Designing a minibinder against quinol monooxygenase YgiN

This site on quinol monooxygenase YgiN, from Nocardioidaceae, mixes nonpolar side chains with charged residues and backbone groups across helices, strands and a loop. A binder has to cover the greasy surface without stripping water from polar groups and leaving them unpaired.

Target sequence: MINVTAAITVKPGQGPALEAAFAAARPDTLQEPGCLRYDLQRVRRSDDRYLVLETWASPAALKEHGSTERFADFGKALSEIVAGAPDVTVYEPVGEQVALG

Starting minibinder, 90 residues: SRAQEILERLAEDFFRRGDEAKRAGDEALMRRVVEETGREVARAAEGGSQILQILSRAISRLLEQAERGEISPRSLVDQTIQWFLFFLYV

The predicted pose of the binder on its target:
């Protein structure tokens, strides 16, 4: 299992735009083979800081996600509203993991 | 896809060259690596890929900020890495 986090800060007033863009992409992303989690979080008491939480069954599933037209459309929408480069981290599991689904 | 394969190859090359420049503490090299990568991405984007076109514009904006002294050469490299990671994985 591969976890990904993307910390995103948006330009002033662009929180609703990020939320709408993510909501539009989420249902079909969850149907991609190997997608186990694709969620958006807003930092508490913030109107402009967000975290995307992704879990993919394999590196191959994550690679396939990056090849979709939906991924490209989401990336285009976000590039216009973010305040700077997102902070993206890709993780490997360490030790036992709790099964959440 | 062909564009995803190109993105992966450009990212691997940039991560290597960017890390070398950072380890050397060589600010001129940091700028040059990003400039060269920006030209390579822009050239690859001529094939019509939206992702590569968007990445090319993001890199160009970073280079302009660095030229104006708004971000350091190290930040220029680090933020370019983050745009590659975003389009690879998010």
């Amino acid at each position: 299992m591969i976890n990904v986090t993307a910390a995103i800060t948006v330009k002033p007033g662009q929180g609703p735009a990020l939320e709408a863009a993510f909501a539009a992409a989420r249902p079909d992303t969850l149907q991609e083979p190997g997608c186990l989690r694709y969620d958006l979080q807003r930092v508490r008491r913030s109107d402009d800081r967000y975290l995307v939480l992704e879990t993919w069954a394999s590196p191959a599933a994550l690679k396939e996600h990056g090849s979709t037209e939906r991924f490209a459309d989401f990336g285009k929408a976000l590039s216009e509203i973010v305040a700077g480069a997102p902070d993206v981290t890709v993780y490997e599991p360490v030790g036992e993991q709790v099964a959440l689904g | 896809s062909r564009a995803q394969e190109i993105l992966e190859r450009l990212a691997e090359d940039f991560f290597r060259r960017g890390d070398e420049a950072k380890r050397a503490g060589d600010e001129a090299l940091m700028r040059r690596v990003v400039e060269e990568t920006g030209r390579e991405v822009a050239r690859a984007a001529e094939g019509g890929s939206q992702i590569l076109q968007i990445l090319s514009r993001a890199i160009s904006r970073l280079l302009e900020q660095a030229e104006r002294g708004e971000i350091s050469p190290r930040s220029l490299v680090d933020q370019t890495i983050q745009w590659f990671l975003f389009f690879l994985y998010v």

All structures, gains, losses and neutral effects here are computational estimates, not measurements. The binder meets the target through helices 1, 3 and 4 and its terminal residue. Each mutant is built from, and compared with, the best design so far, called the reference.

Mutant 1. Q82L/L85M changes helix 4, where Gln82 lies against target Asp87 and hydrogen-bonds to the backbone of target Val88, a residue that Leu85 also touches. The pair is predicted to be highly detrimental to binding. No reliable pose emerges. Leucine cannot make the glutamine's hydrogen bond, a plausible cost, although either edit could be responsible.

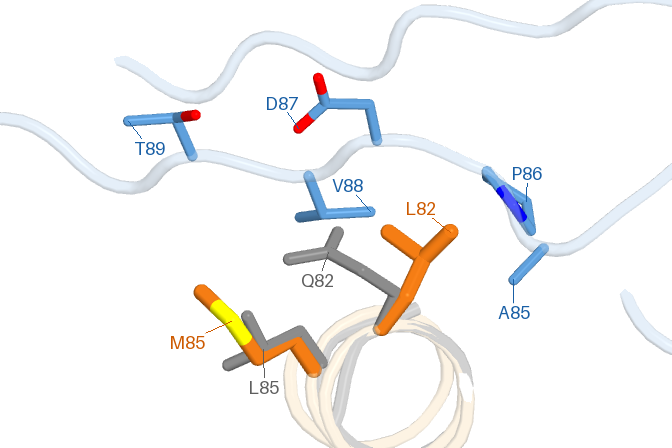
Q82L/L85M laid onto the reference pose near target Asp87 and Val88, with old side chains gray, new ones orange and target residues blue. Only one of the repeated predictions is pictured each time, with dashes for its possible hydrogen bonds; a bond that most other predictions lack is treated as absent in the text.

Mutant 2. L85Q/F87Y replaces helix 4 residues that rest on target Val88 and Gly75, respectively. Our model estimates that binding hardly changes. Tyr87 adds contact with target Phe71 and a hydrogen bond to the Gly75 backbone, while Gln85 only grazes Val88 and binder Gln82 loses its hydrogen bond. These and other gains and losses may cancel, and neither edit is kept.

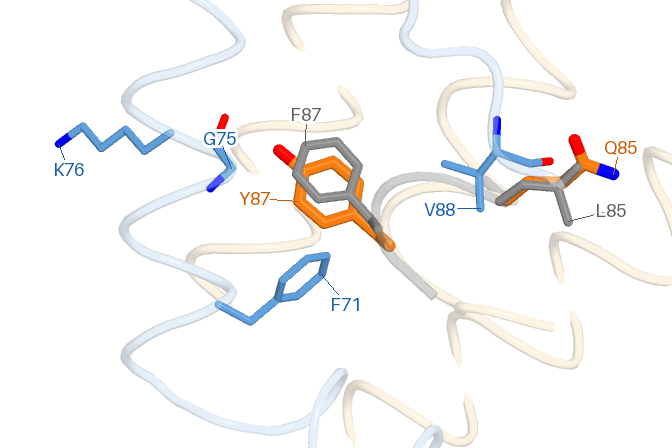
L85Q/F87Y with target Phe71, Gly75, Lys76 and Val88.

Mutant 3. V90L enlarges the binder's terminal valine, which touches target Ala6 and Val88 and hydrogen-bonds through its backbone to target Tyr38 and His65. Relative to the reference, predicted binding deteriorates. The binder's placement becomes uncertain, so the contacts offer no explanation, though leucine's shape may suit this spot poorly.

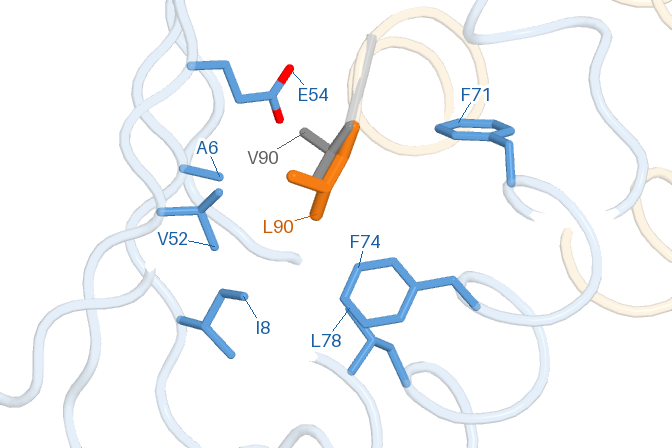
V90L among target Ala6, Val52, Phe71 and Phe74.

Mutant 4. I54L/F86E alters Ile54, on helix 3 against target Lys76, and Phe86, on helix 4 among target Gly75, Leu78, Pro86 and Val88. With these edits, the binder is expected to bind far less tightly. It has no dependable pose. Burying a carboxylate in nonpolar surroundings is the likelier problem, but the edits are not separated.

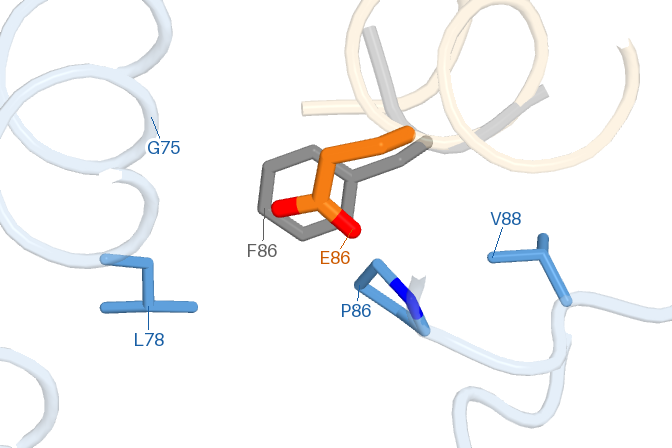
F86E laid onto the reference pose, with target Gly75, Leu78, Pro86 and Val88.

Mutant 5. I51N puts a small amide on helix 3, where isoleucine touches target Ala72. Applied to this binder, it is predicted to benefit binding, and the mutant becomes the reference. Asn51 touches the same alanine and gains no partner, so the contacts do not explain the improvement.

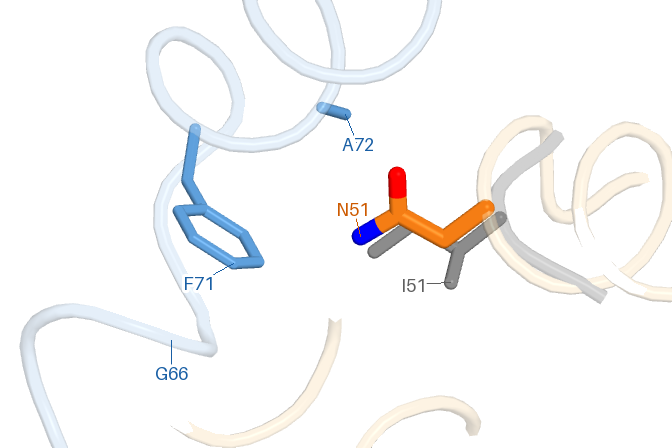
I51N beside target Gly66, Phe71 and Ala72.

Mutant 6. Q4R/N51L changes Gln4, on helix 1 against target Gly66, and Asn51, against target Ala72. Our model estimates that the pair diminishes binding. Arg4 reaches target Lys63 as well as Gly66, while Leu51 leaves Ala72 and merely brushes Gly66. Positive charge beside a lysine may be unfavorable, as may losing the asparagine.

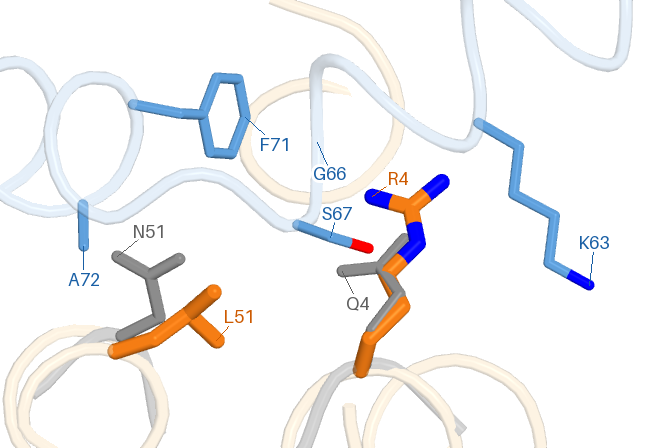
Q4R/N51L with target Lys63, Gly66, Ser67, Phe71 and Ala72.

Mutant 7. W83A removes the helix 4 indole that spans target Ser79, Val82, Ala85 and Pro86. Against the reference, computed binding deteriorates sharply. No convincing pose remains. A methyl group cannot cover the same stretch of helix and loop, which suggests that the tryptophan's broad face anchors the binder.

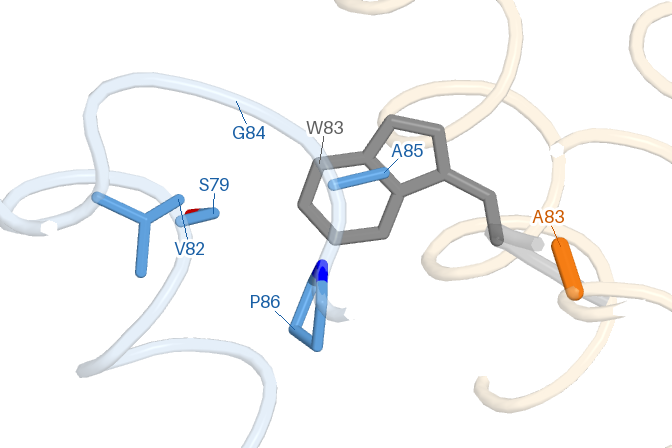
W83A facing target Ser79, Val82, Ala85 and Pro86.

Mutant 8. F86H exchanges the ring that, in this reference, contacts target Phe74, Gly75, Leu78, Pro86 and Val88. The binder is expected to bind much less tightly. It cannot be placed with confidence. Histidine is aromatic but smaller and more polar, so a ring alone seems insufficient for this greasy patch.

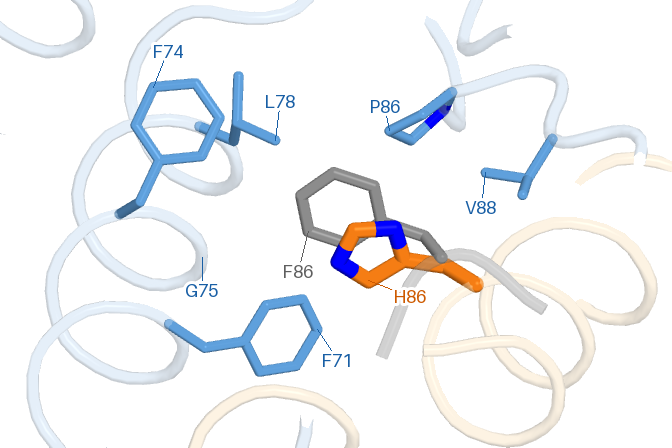
F86H among target Phe71, Phe74, Leu78, Pro86 and Val88.

Mutant 9. F86L/V90I changes that same phenylalanine and the terminal valine, which sits against target Ala6 and Val88. Together they are predicted to be detrimental to binding. Leu86 touches only target Phe71 and Val88, and Ile90 just grazes target Leu62, without the terminal hydrogen bonds. Both replacements are nonpolar, so the loss probably reflects shape at one or both positions.

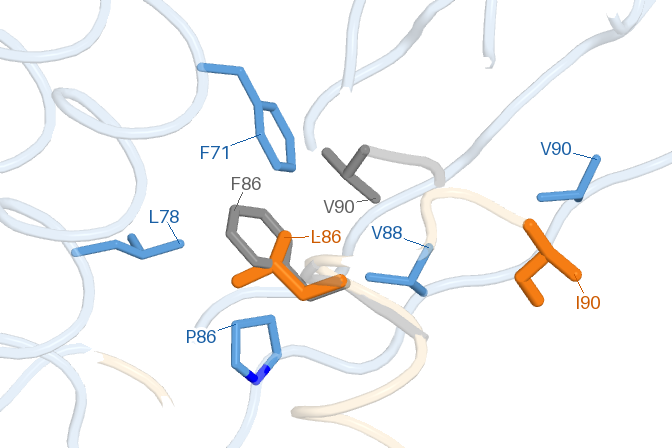
F86L/V90I, with the reference binder laid onto the new pose, near target Phe71, Leu78, Pro86 and Val88.

Mutant 10. N51E/F86L introduces a charge where Asn51 meets target Ala72, and leucine where Phe86 meets the patch around target Leu78. Our model estimates greatly diminished binding. No trustworthy pose results. Losing the ring could account for this, leaving the glutamate's share unknown.

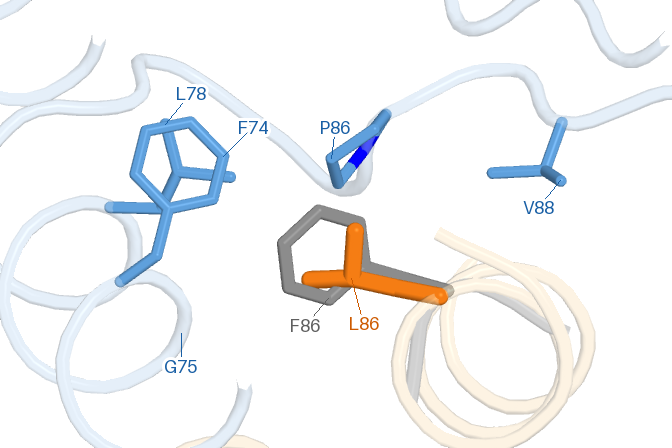
F86L with target Phe74, Gly75, Leu78, Pro86 and Val88.

Mutant 11. R61L replaces a helix 3 arginine in glancing contact with target Ser79. Predicted binding stays essentially unchanged. Leu61 has no persistent target contact, suggesting that this position contributes little in this reference. The arginine stays.

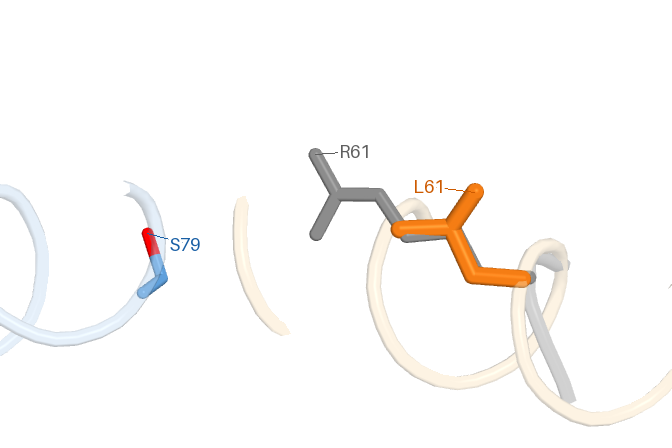
R61L near target Ser79.

Mutant 12. Q4M puts a flexible, nonpolar side chain on helix 1, where glutamine touches target Gly66. The binder is expected to bind much more tightly, and the reference now carries Q4M/I51N. Met4 lies across target Lys63, Gly66 and Ser67. On helix 3, Gln50 now meets target Ala72, while Asn51 touches target Phe71 and hydrogen-bonds to the Gly66 backbone. Methionine is cheaper to bury than glutamine and may help both helices settle against the target.

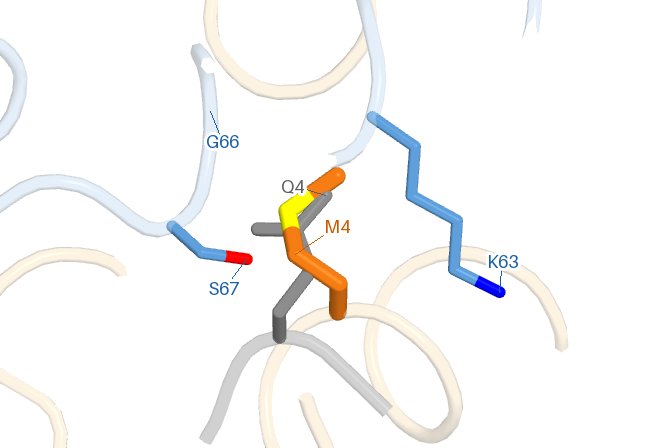
Q4M beside target Lys63, Gly66 and Ser67.

Mutant 13. Q50F places an aromatic ring where Gln50 meets target Ala72. The edit is predicted to be strongly detrimental to binding. Phe50 scarcely reaches Ala72, binder Asn51 loses its Gly66 and Phe71 contacts, and binder Ser1 loses a hydrogen bond to target Ser67. A bulky hydrophobe probably suits this charged neighborhood poorly and unsettles nearby contacts.

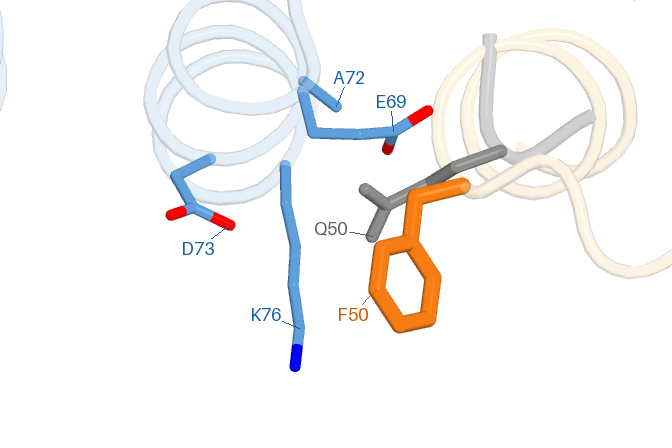
Q50F facing target Glu69, Ala72, Asp73 and Lys76.

Mutant 14. F86L, this time alone, replaces a ring now contacting target Phe71, Phe74, Gly75, Leu78 and Pro86. Our model estimates a steep fall in binding. The complex has no well-defined pose. With the edit isolated, hydrophobicity alone appears insufficient, and the patch seems to favor phenylalanine's larger, flat surface.

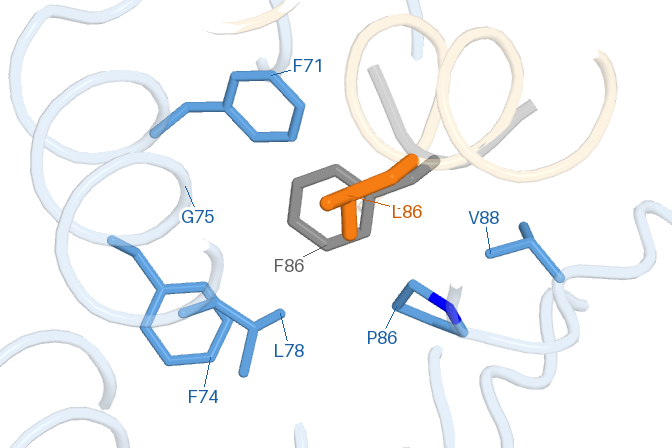
F86L among target Phe71, Phe74, Gly75, Leu78 and Pro86.

Mutant 15. S56A removes a hydroxyl from a helix 3 residue with no lasting target contact. Relative to the reference, computed binding is about the same. Ala56 also stays clear of the target, which probably explains the indifference, and the edit is not retained.

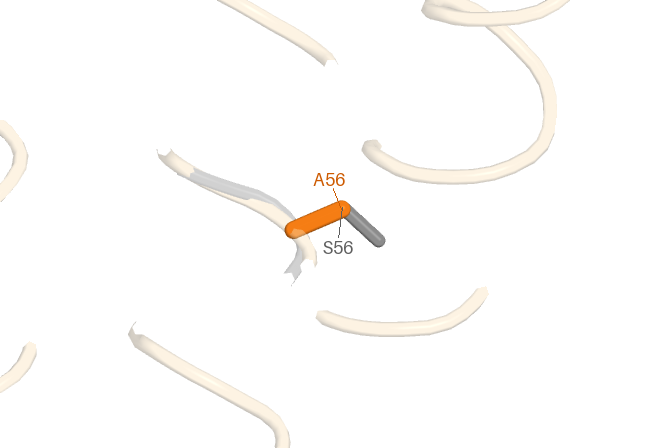
S56A, with no target residue close enough to draw.

Mutant 16. R17K swaps one positive side chain for another at a helix 1 position that does not engage the target. The binder is expected to bind about as tightly. Lys17 likewise finds no target partner, consistent with a conservative change outside the interface. The reference stands.

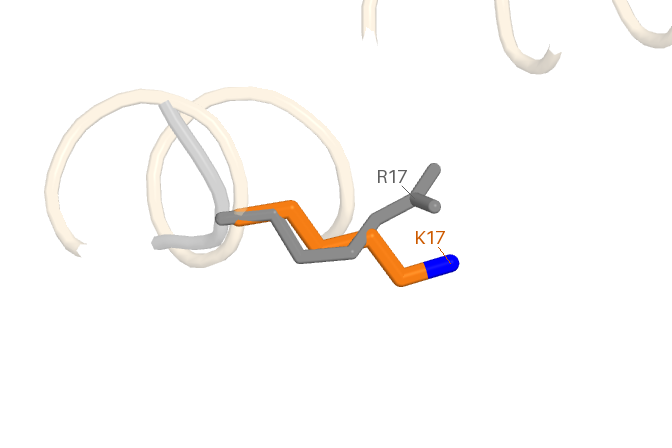
R17K, with no target residue within drawing range.

Mutant 17. N51I restores the original isoleucine where Asn51 hydrogen-bonds to the target Gly66 backbone and touches target Phe71 and Ala72. The edit is predicted to be roughly neutral for binding, and Asn51 stays. Ile51 keeps only Ala72, while binder Phe87 gains contact with target Gly75, perhaps in compensation. Asparagine's earlier advantage apparently depends on context, since it is not evident with Met4 present.

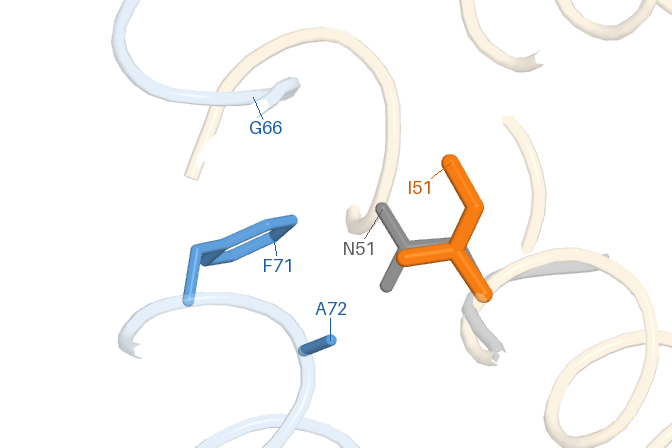
N51I beside target Gly66, Phe71 and Ala72.

Mutant 18. E8I/F86I changes Glu8, which forms a salt bridge from helix 1 to target Lys63, and Phe86, in the patch around target Phe74 and Leu78. Our model estimates that binding is severely diminished. No credible pose is found. The result fits the other Phe86 replacements, so it cannot establish what the salt bridge is worth.

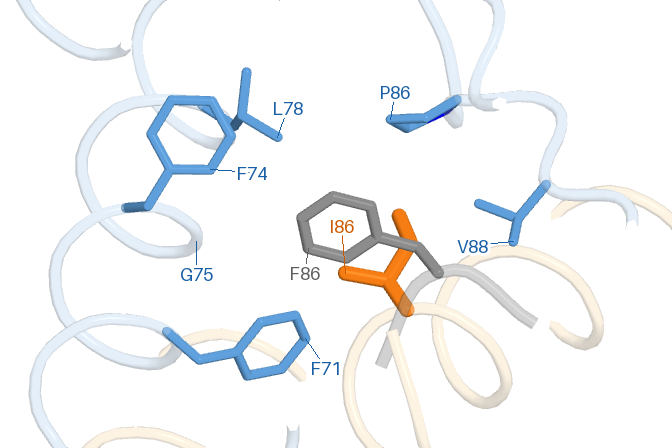
F86I among target Phe71, Phe74, Leu78, Pro86 and Val88.

Mutant 19. Q50R/V90F changes Gln50, against target Ala72, and the terminal valine, which touches target Ala6 and Val88 and hydrogen-bonds to target Tyr38 and His65. Relative to the reference, predicted binding improves, and both edits are kept. Arg50 retains Ala72 and forms salt bridges with target Glu69 and Asp73. Phe90 contacts target Ala6, Tyr38, Val52, Phe71 and Phe74, keeping the backbone hydrogen bond to His65 but not to Tyr38. Charge pairing and fuller aromatic packing are both plausible contributors, and neither is tested alone.

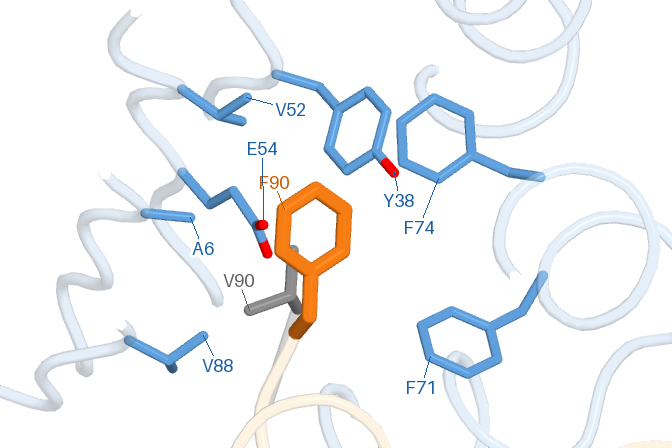
V90F among target Ala6, Tyr38, Val52, Phe71 and Phe74.

The best design overall is mutant 19, which carries Q4M/Q50R/I51N/V90F. It is predicted to bind far better than the starting binder, with a confidently modelled interface.

Final sequence: SRAMEILERLAEDFFRRGDEAKRAGDEALMRRVVEETGREVARAAEGGSRNLQILSRAISRLLEQAERGEISPRSLVDQTIQWFLFFLYF

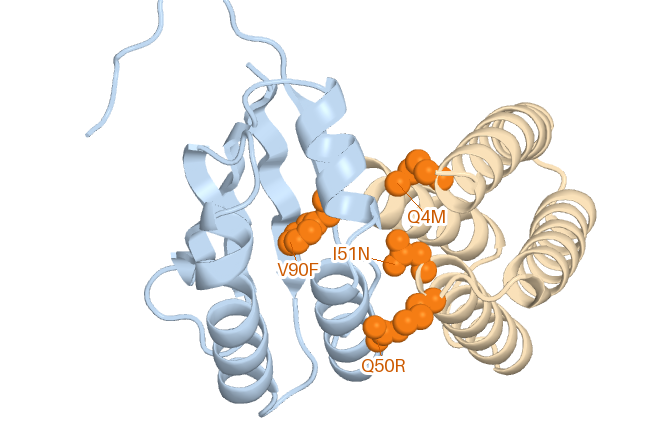
The whole final complex, with the target pale blue, the binder pale orange and side chains that differ from the start as orange spheres.

The predictions favor an aromatic core on binder helix 4, with Trp83 covering the target loop around Ala85 and Pro86, and Phe86 against target Phe71, Phe74 and Leu78. Every mutant replacing either is predicted to bind less well, even when the replacement is nonpolar. Binder Gln82, bonded to the target Val88 backbone, and Glu8, paired with target Lys63, are prudent to keep, although neither is edited alone.

Around that core, the predictions favor methionine at binder position 4, lying along the target helix at Gly66. They also favor arginine at position 50, facing target Glu69 and Asp73, combined with phenylalanine at position 90, reaching the target's aromatic cluster. Position 51 accepts asparagine or isoleucine once Met4 is present, and the edits at 17, 56 and 61 make little difference. The predictions argue against phenylalanine at 50, leucine at 90, truncating Trp83, and any smaller or more polar substitute for Phe86.